Client: Which surface does the binder cover? The target is an HTH hxlR-type domain-containing protein from Agromyces: MPQPNAHSATAAAATDSAAAATASDSAATVSAAAATASSSEEARDVLAPDCPSRVVFERIGERWTMFVLLALERGGTLRFGELRERVGRVTPKVLTETLRALEADGLIVRRAFRDSPPRVEYSLTELGISLLDPIRAMREWAEAHVPEVLAARDRAAAPEHEQPRTPAVRN

The starting design is a 74-residue minibinder: PRSSREVDRHVSRFRRLLREVTGEDVGEAAREIAERYVEAYERWLRRSDVDDEEAAEHADDYLMVALDEIDEDD

Co-folded model of the target and the binder:
Amino acid sequence: MPQPNAHSATAAAATDSAAAATASDSAATVSAAAATASSSEEARDVLAPDCPSRVVFERIGERWTMFVLLALERGGTLRFGELRERVGRVTPKVLTETLRALEADGLIVRRAFRDSPPRVEYSLTELGISLLDPIRAMREWAEAHVPEVLAARDRAAAPEHEQPRTPAVRN
Amino acid sequence: PRSSREVDRHVSRFRRLLREVTGEDVGEAAREIAERYVEAYERWLRRSDVDDEEAAEHADDYLMVALDEIDEDD
Repeated sequence: MPQPNAHSATAAAATDSAAAATASDSAATVSAAAATASSSEEARDVLAPDCPSRVVFERIGERWTMFVLLALERGGTLRFGELRERVGRVTPKVLTETLRALEADGLIVRRAFRDSPPRVEYSLTELGISLLDPIRAMREWAEAHVPEVLAARDRAAAPEHEQPRTPAVRN
Repeated sequence: PRSSREVDRHVSRFRRLLREVTGEDVGEAAREIAERYVEAYERWLRRSDVDDEEAAEHADDYLMVALDEIDEDD
């Protein structure tokens, strides 16, 4: 019975298509389990629609999150203007929204001193520091592949009627 | 110590920052709070010796505390 992996499912091989009947049972089981094990099973499968880990992936996927966290890693404690300068190209409104979201998720801490003049500072929490490991891996990938990415973007930007085919490739 | 033109430049920049971050559809209370912080920034700036870069950084600090009060008034 090893045929139930029609769509990526399990050719195993196998051995398993009891798996087709099992797949049917598994679907029912997953539905019931989703109702009862919502936090731990959802944390394991980010592609499940109600997985709690999606909140974190959505945060990491926000355009400016990685740049803010990297700026704080490098600068330690920074003021809003220093963050804006280091991140670059971000508007004050978007940076404000980004900082509020990161603070709400416990990734940064904000300290406000309401003296005259006032002062507001931002720094990473311990949780924010722990997120830097995967972010550094993404930065390393980006740095290693920037030439390839930029070349692809240049091809896509060429107007088709001015360059009716793909650009010439050179070795 | 700084000229009226210098003060006006910094205050105008701060007003633009406030409008950019709060948007145009803020209520009257939020606009009143924002104006109080513009006046506070201007008064501080007229008395200060800081250079332009530090004046701009302090505008950002005034912006952040103004936003806090606007949010608390919600």

Consultant: It lies across helices, strands and a proline-bearing loop, an arginine-rich surface met mainly by the binder's third helix. All structures and effects here come from predictions of the interface, not measurements.

Client: The first mutant is Leu17→Met/Glu20→Arg. Both original residues rest against target Pro92.

Consultant: It is computed to be unfavorable. Met17 keeps that contact, but Arg20 only grazes target Lys93, whose positive charge may repel it.

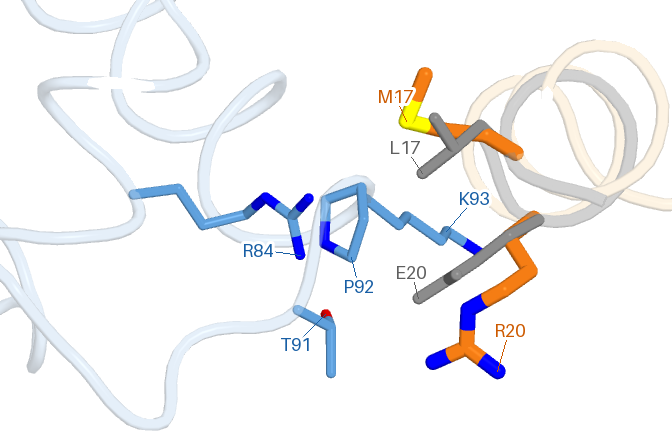
Leu17→Met/Glu20→Arg near target Pro92 and Lys93, with old side chains gray, new ones orange and target residues blue. Throughout, dashed lines are the polar contacts of just the one model drawn; a bond that most other predictions lack is treated as absent in the text.

Client: What about Asp61→Met/Met64→Trp? Asp61 pairs with target Arg79, touches Pro118 and Arg119, and hydrogen-bonds to Val120's backbone. Met64 lies against target Phe80 and Val120, its backbone bonding to Arg110.

Consultant: The pair is computed to be strongly unfavorable, and no reliable binding arrangement emerges. Methionine cannot reproduce aspartate's salt bridge, though tryptophan's bulk may also matter.

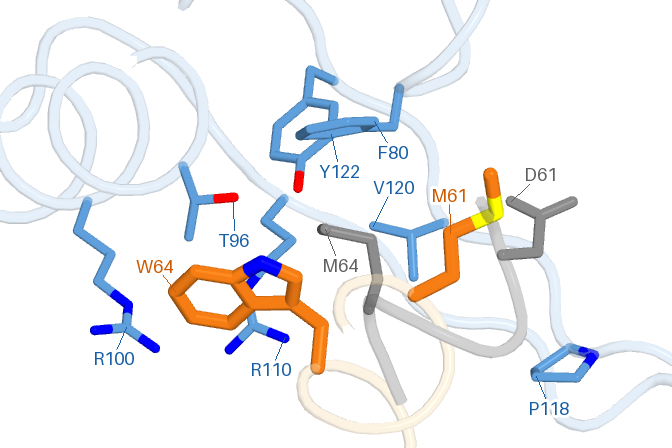
Asp61→Met/Met64→Trp with target Phe80, Pro118 and Val120.

Client: And Trp44→Leu/Asp61→Met? Trp44, on the second helix, leans on target Pro117.

Consultant: Again the computed effect is very unfavorable, with the binder's placement uncertain. The shared loss of Asp61 is suspect, but leucine also removes a ring that can stack against proline.

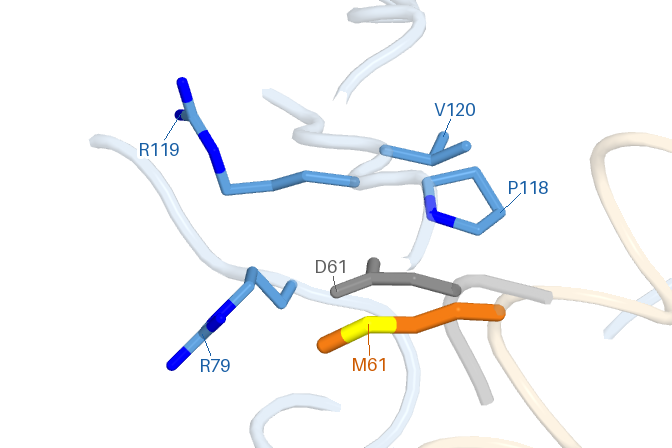
Asp61→Met with target Arg79, Pro118 and Val120.

Client: Val21→Glu/Met64→Ile changes that methionine and a valine touching target Pro92 and Thr96.

Consultant: This is computed to be highly unfavorable. Glu21 bonds to target Lys93's backbone, while binder Leu17 and Glu20 leave Pro92. Ile64 reaches target Thr96 but loses the Arg110 bond. A charge in this small nonpolar contact may displace the first helix.

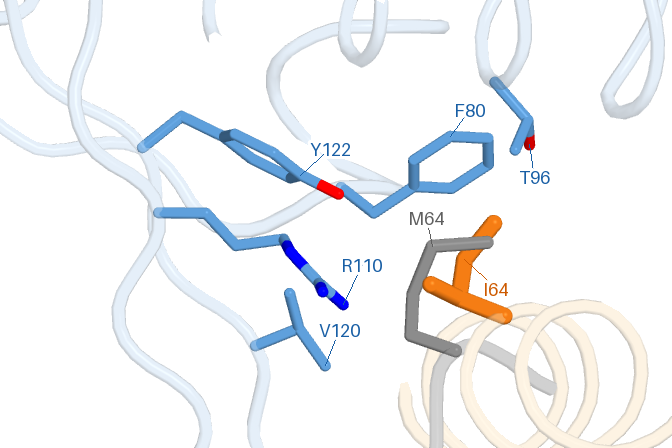
Met64→Ile with target Phe80, Thr96 and Val120.

Client: How does Asp60→His/Tyr62→Ala fare? Asp60 touches target Phe80 and bonds to Gly81's backbone; Tyr62 covers target Pro117 and Pro118.

Consultant: The computed change is sharply unfavorable. His60 retains only Phe80, Ala62 has no stable partner, and binder Asp61 slips off Pro118. Uncovering the prolines is a plausible cost, alongside the lost hydrogen bond.

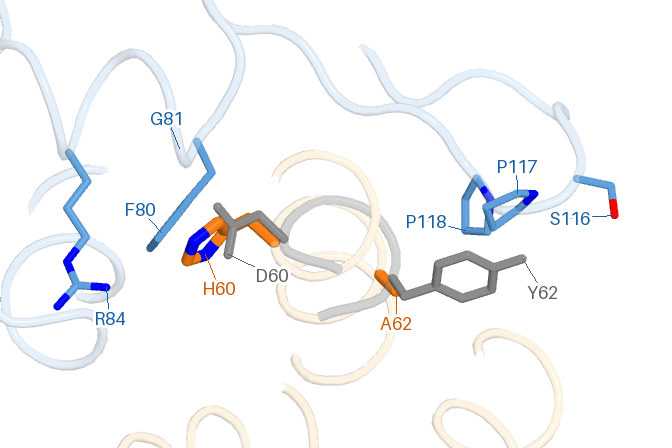
Asp60→His/Tyr62→Ala with target Phe80, Gly81, Pro117 and Pro118.

Client: In His58→Tyr/Val65→Asp, the original residues meet target Pro117 and Pro118, respectively.

Consultant: That mutant is computed to be markedly unfavorable, although both contacts persist and Asp65 pairs with target Arg114. The contacts leave this unexplained; perhaps shielding a charge from water beside proline costs more than the salt bridge returns.

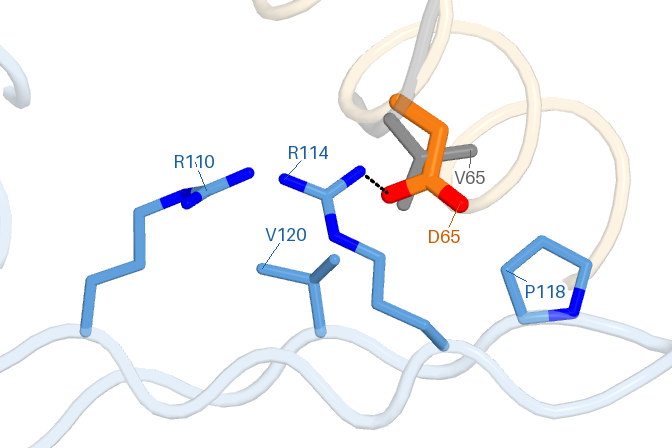
Val65→Asp with target Arg114 and Pro118.

Client: Take Asp68→Tyr/Glu69→Asp. Asp68 forms salt bridges with target Arg110 and Arg114, while Glu69 just brushes Arg114.

Consultant: It is computed to be about neutral, so the starting design stays. Tyr68 hydrogen-bonds to target Arg110 and contacts Ala112 and Val120, and Asp69 takes over Arg114. These gains may offset the lost bonds, including those of binder Glu57 to Arg79 and Met64 to Arg110.

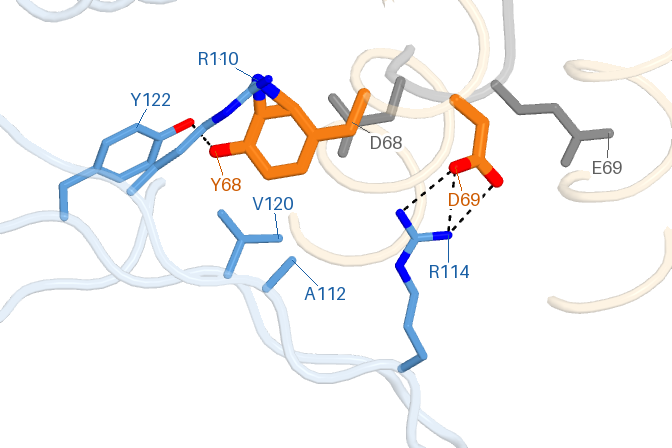
Asp68→Tyr/Glu69→Asp with target Arg110, Ala112 and Arg114.

Client: Trp44→Tyr/Met64→Trp alters the residues against target Pro117 and against Phe80 and Val120.

Consultant: The result is computed to be strongly unfavorable. Tyr44 keeps Pro117, and Trp64 reaches further, to target Thr96, Leu99, Arg100 and Tyr122. More contact need not mean better fit: the large ring may crowd this site, or the smaller one at 44 may serve less well.

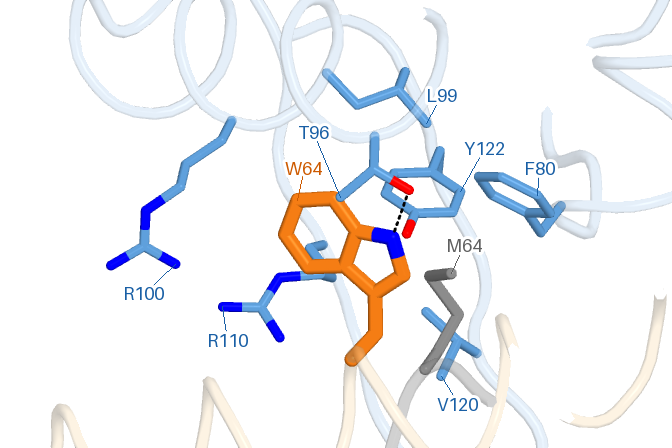
Met64→Trp with target Phe80, Leu99, Arg100 and Tyr122.

Client: What of Asp61→Val/Glu72→Arg, replacing target Arg79's partner and a glutamate that skims target Arg114?

Consultant: The computed effect is heavily unfavorable, with no dependable placement. Valine cannot make aspartate's polar contacts, and Arg72 could repel Arg114.

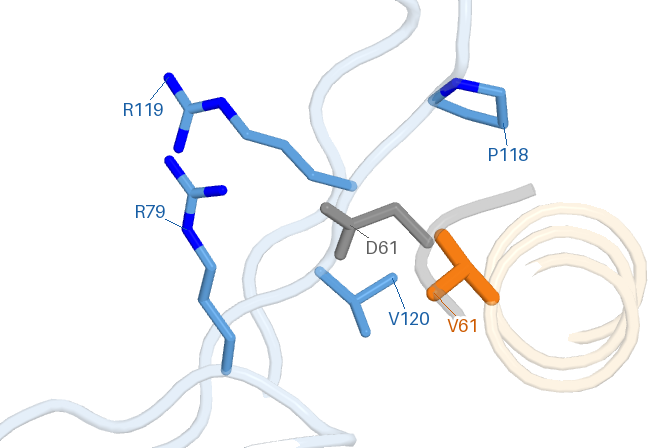
Asp61→Val with target Arg79, Arg119 and Val120.

Client: Glu57→Asp/Glu69→Asp shortens two acids. Glu57 pairs with target Arg79 but sits near Glu82; Glu69 hardly reaches target Arg114.

Consultant: This is computed to be favorable and becomes the best design so far. Asp69 forms a salt bridge with Arg114, which binder Val65 now also touches. Asp57 only grazes Arg79 and Gly81 but escapes Glu82. The new bridge and reduced repulsion may both help.

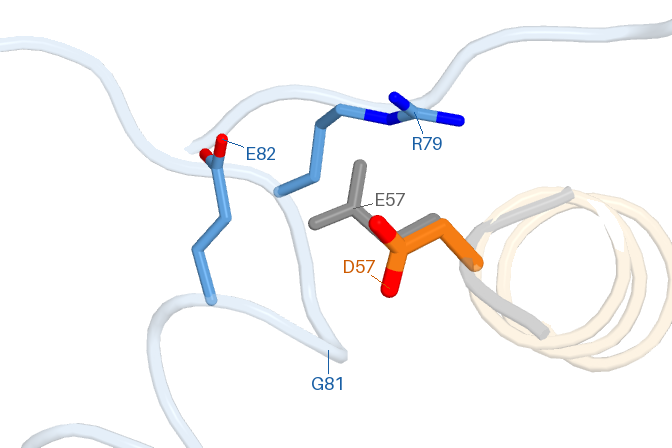
Glu57→Asp with target Arg79, Gly81 and Glu82.

Client: On that design, Asp61→Ser/Asp69→Lys replaces partners of target Arg79 and Arg114.

Consultant: It is computed to be very unfavorable. Ser61 touches and bonds to target Pro118, but Lys69 finds no steady partner. Binder Asp57 picks up Arg79 as Glu54 lets go, which apparently cannot make up for the removed acids.

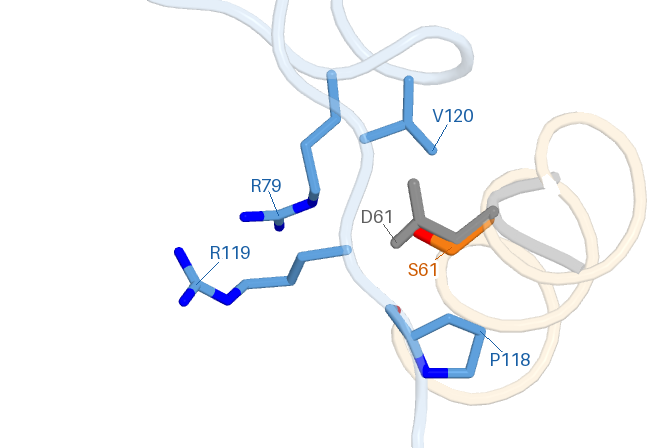
Asp61→Ser with target Arg79, Pro118 and Val120.

Client: Consider Glu53→Arg/Asp60→Gln. Glu53 lies near target Glu85; Asp60 touches target Phe80 and, in this design, pairs with Arg84.

Consultant: The pair is computed to be favorable, making it the best design so far. Arg53 forms a salt bridge with Glu85, while Gln60 fits against Phe80 and Gly81 and hydrogen-bonds to Arg84. Turning repulsion into attraction probably helps, though neither mutation appears alone.

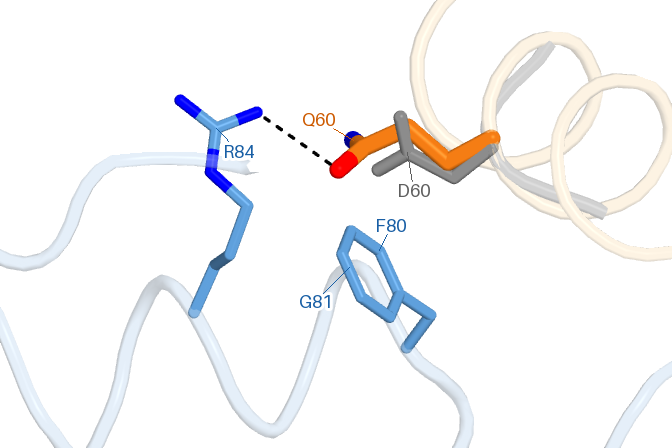
Asp60→Gln with target Phe80, Gly81 and Arg84.

Client: Building on that, what about Val26→Ile/Trp44→Phe? Loop residue Val26 has no steady target contact; Trp44 meets target Pro117.

Consultant: The computed outcome is unfavorable. Ile26 remains unengaged and Phe44 keeps Pro117, but binder Val21 loses target Thr96. Either mutation might subtly shift how the helices sit.

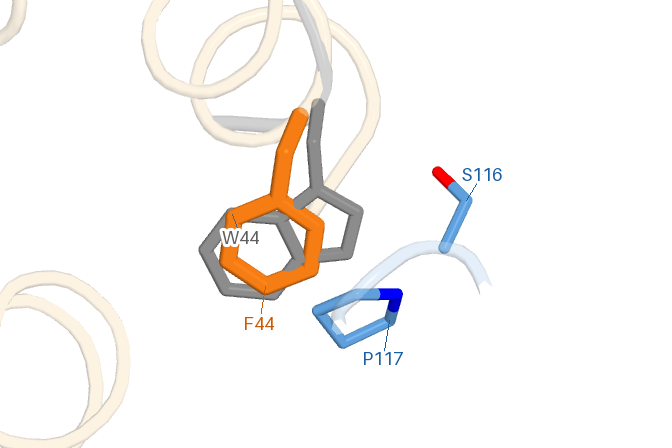
Trp44→Phe with target Ser116 and Pro117.

Client: And Trp44→Phe/Asp74→Gln, where the final residue, Asp74, has no regular target partner?

Consultant: This too is computed to be unfavorable. Gln74 gains nothing, and binder Gln60 loses its bond to target Arg84. The recurring phenylalanine may cover Pro117 less fully than tryptophan.

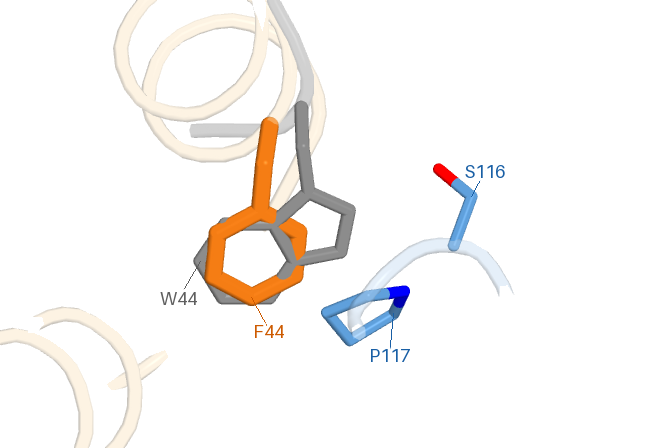
Trp44→Phe beside target Ser116 and Pro117.

Client: Trp44→Phe/Met64→Gly also changes the side chain lying on target Phe80 and Val120.

Consultant: Here the computed effect is severely unfavorable. Gly64 keeps only the backbone bond to target Arg110, and binder Gln60 again releases Arg84. Glycine probably leaves a hydrophobic gap and weakens the helix.

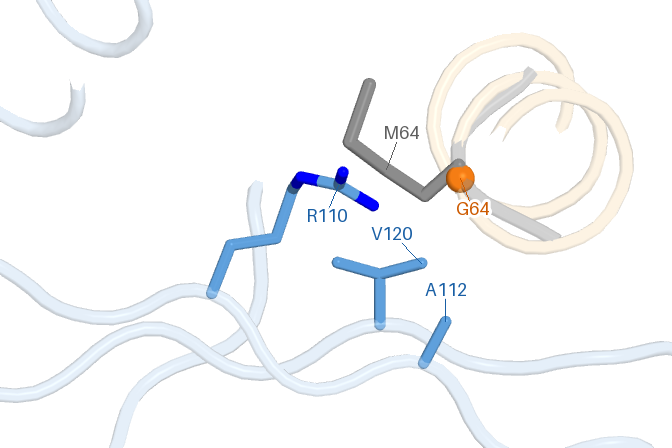
Met64→Gly with target Arg110, Ala112 and Val120, the old binder overlaid on the new pose.

Client: What about Trp44→Phe/Ser48→Ala? Ser48 sits in a loop without lasting target contact.

Consultant: It is computed to be strongly unfavorable. Phe44 still meets Pro117, Ala48 stays unengaged, and Gln60's bond to target Arg84 disappears. The contacts do not explain so large a drop; serine may support the binder's own shape.

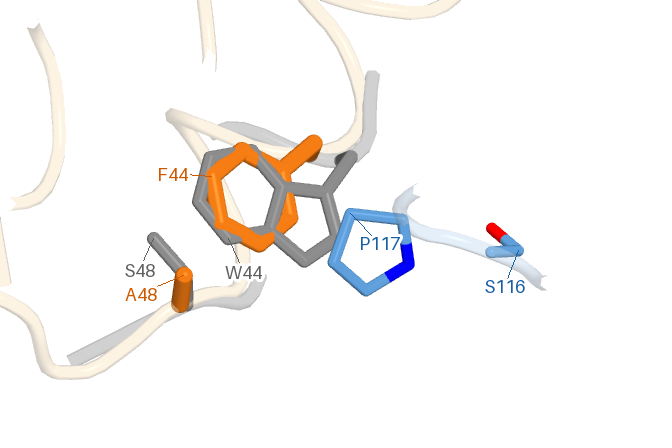
Trp44→Phe/Ser48→Ala with target Ser116 and Pro117.

Client: Which design is best overall?

Consultant: The one carrying Glu53→Arg/Glu57→Asp/Asp60→Gln/Glu69→Asp, which has a confidently predicted interface and is computed to improve on the start: PRSSREVDRHVSRFRRLLREVTGEDVGEAAREIAERYVEAYERWLRRSDVDDREAADHAQDYLMVALDDIDEDD

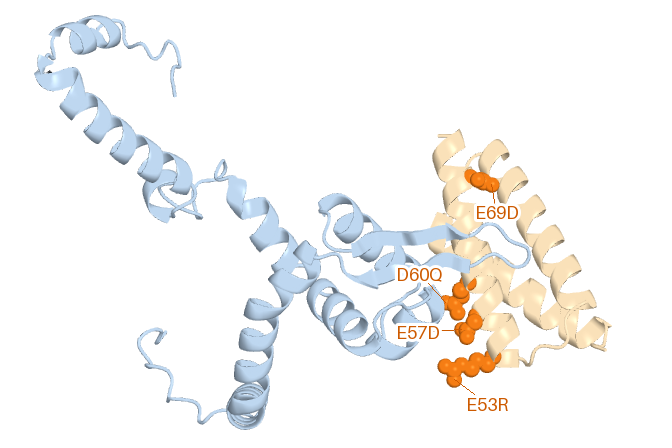
The final complex, with the target pale blue, the binder pale orange and side chains that differ from the start as orange spheres.

Client: So what does this target want?

Consultant: The predictions favor acids facing its arginines: binder Asp61 at Arg79, Asp68 at Arg110 and Arg114, Asp69 at Arg114, and Asp71 at Arg100. Position 68 also tolerates tyrosine alongside Asp69. Charge should match locally, with Arg53 facing target Glu85, a short acid at 57 clear of Glu82, and polar Gln60 at Arg84.

They also favor close nonpolar contact: flexible Met64 against target Phe80 and Val120, Leu17 and Val21 on Pro92, and Trp44, His58, Tyr62 and Val65 around Pro117 and Pro118.

Avoid replacing Asp61, shrinking Trp44 or Tyr62, making position 64 bulky, branched or tiny, charging 21 or 65, and placing positive residues near target Lys93 or Arg114. Because the mutations come in pairs, each individual preference remains an inference.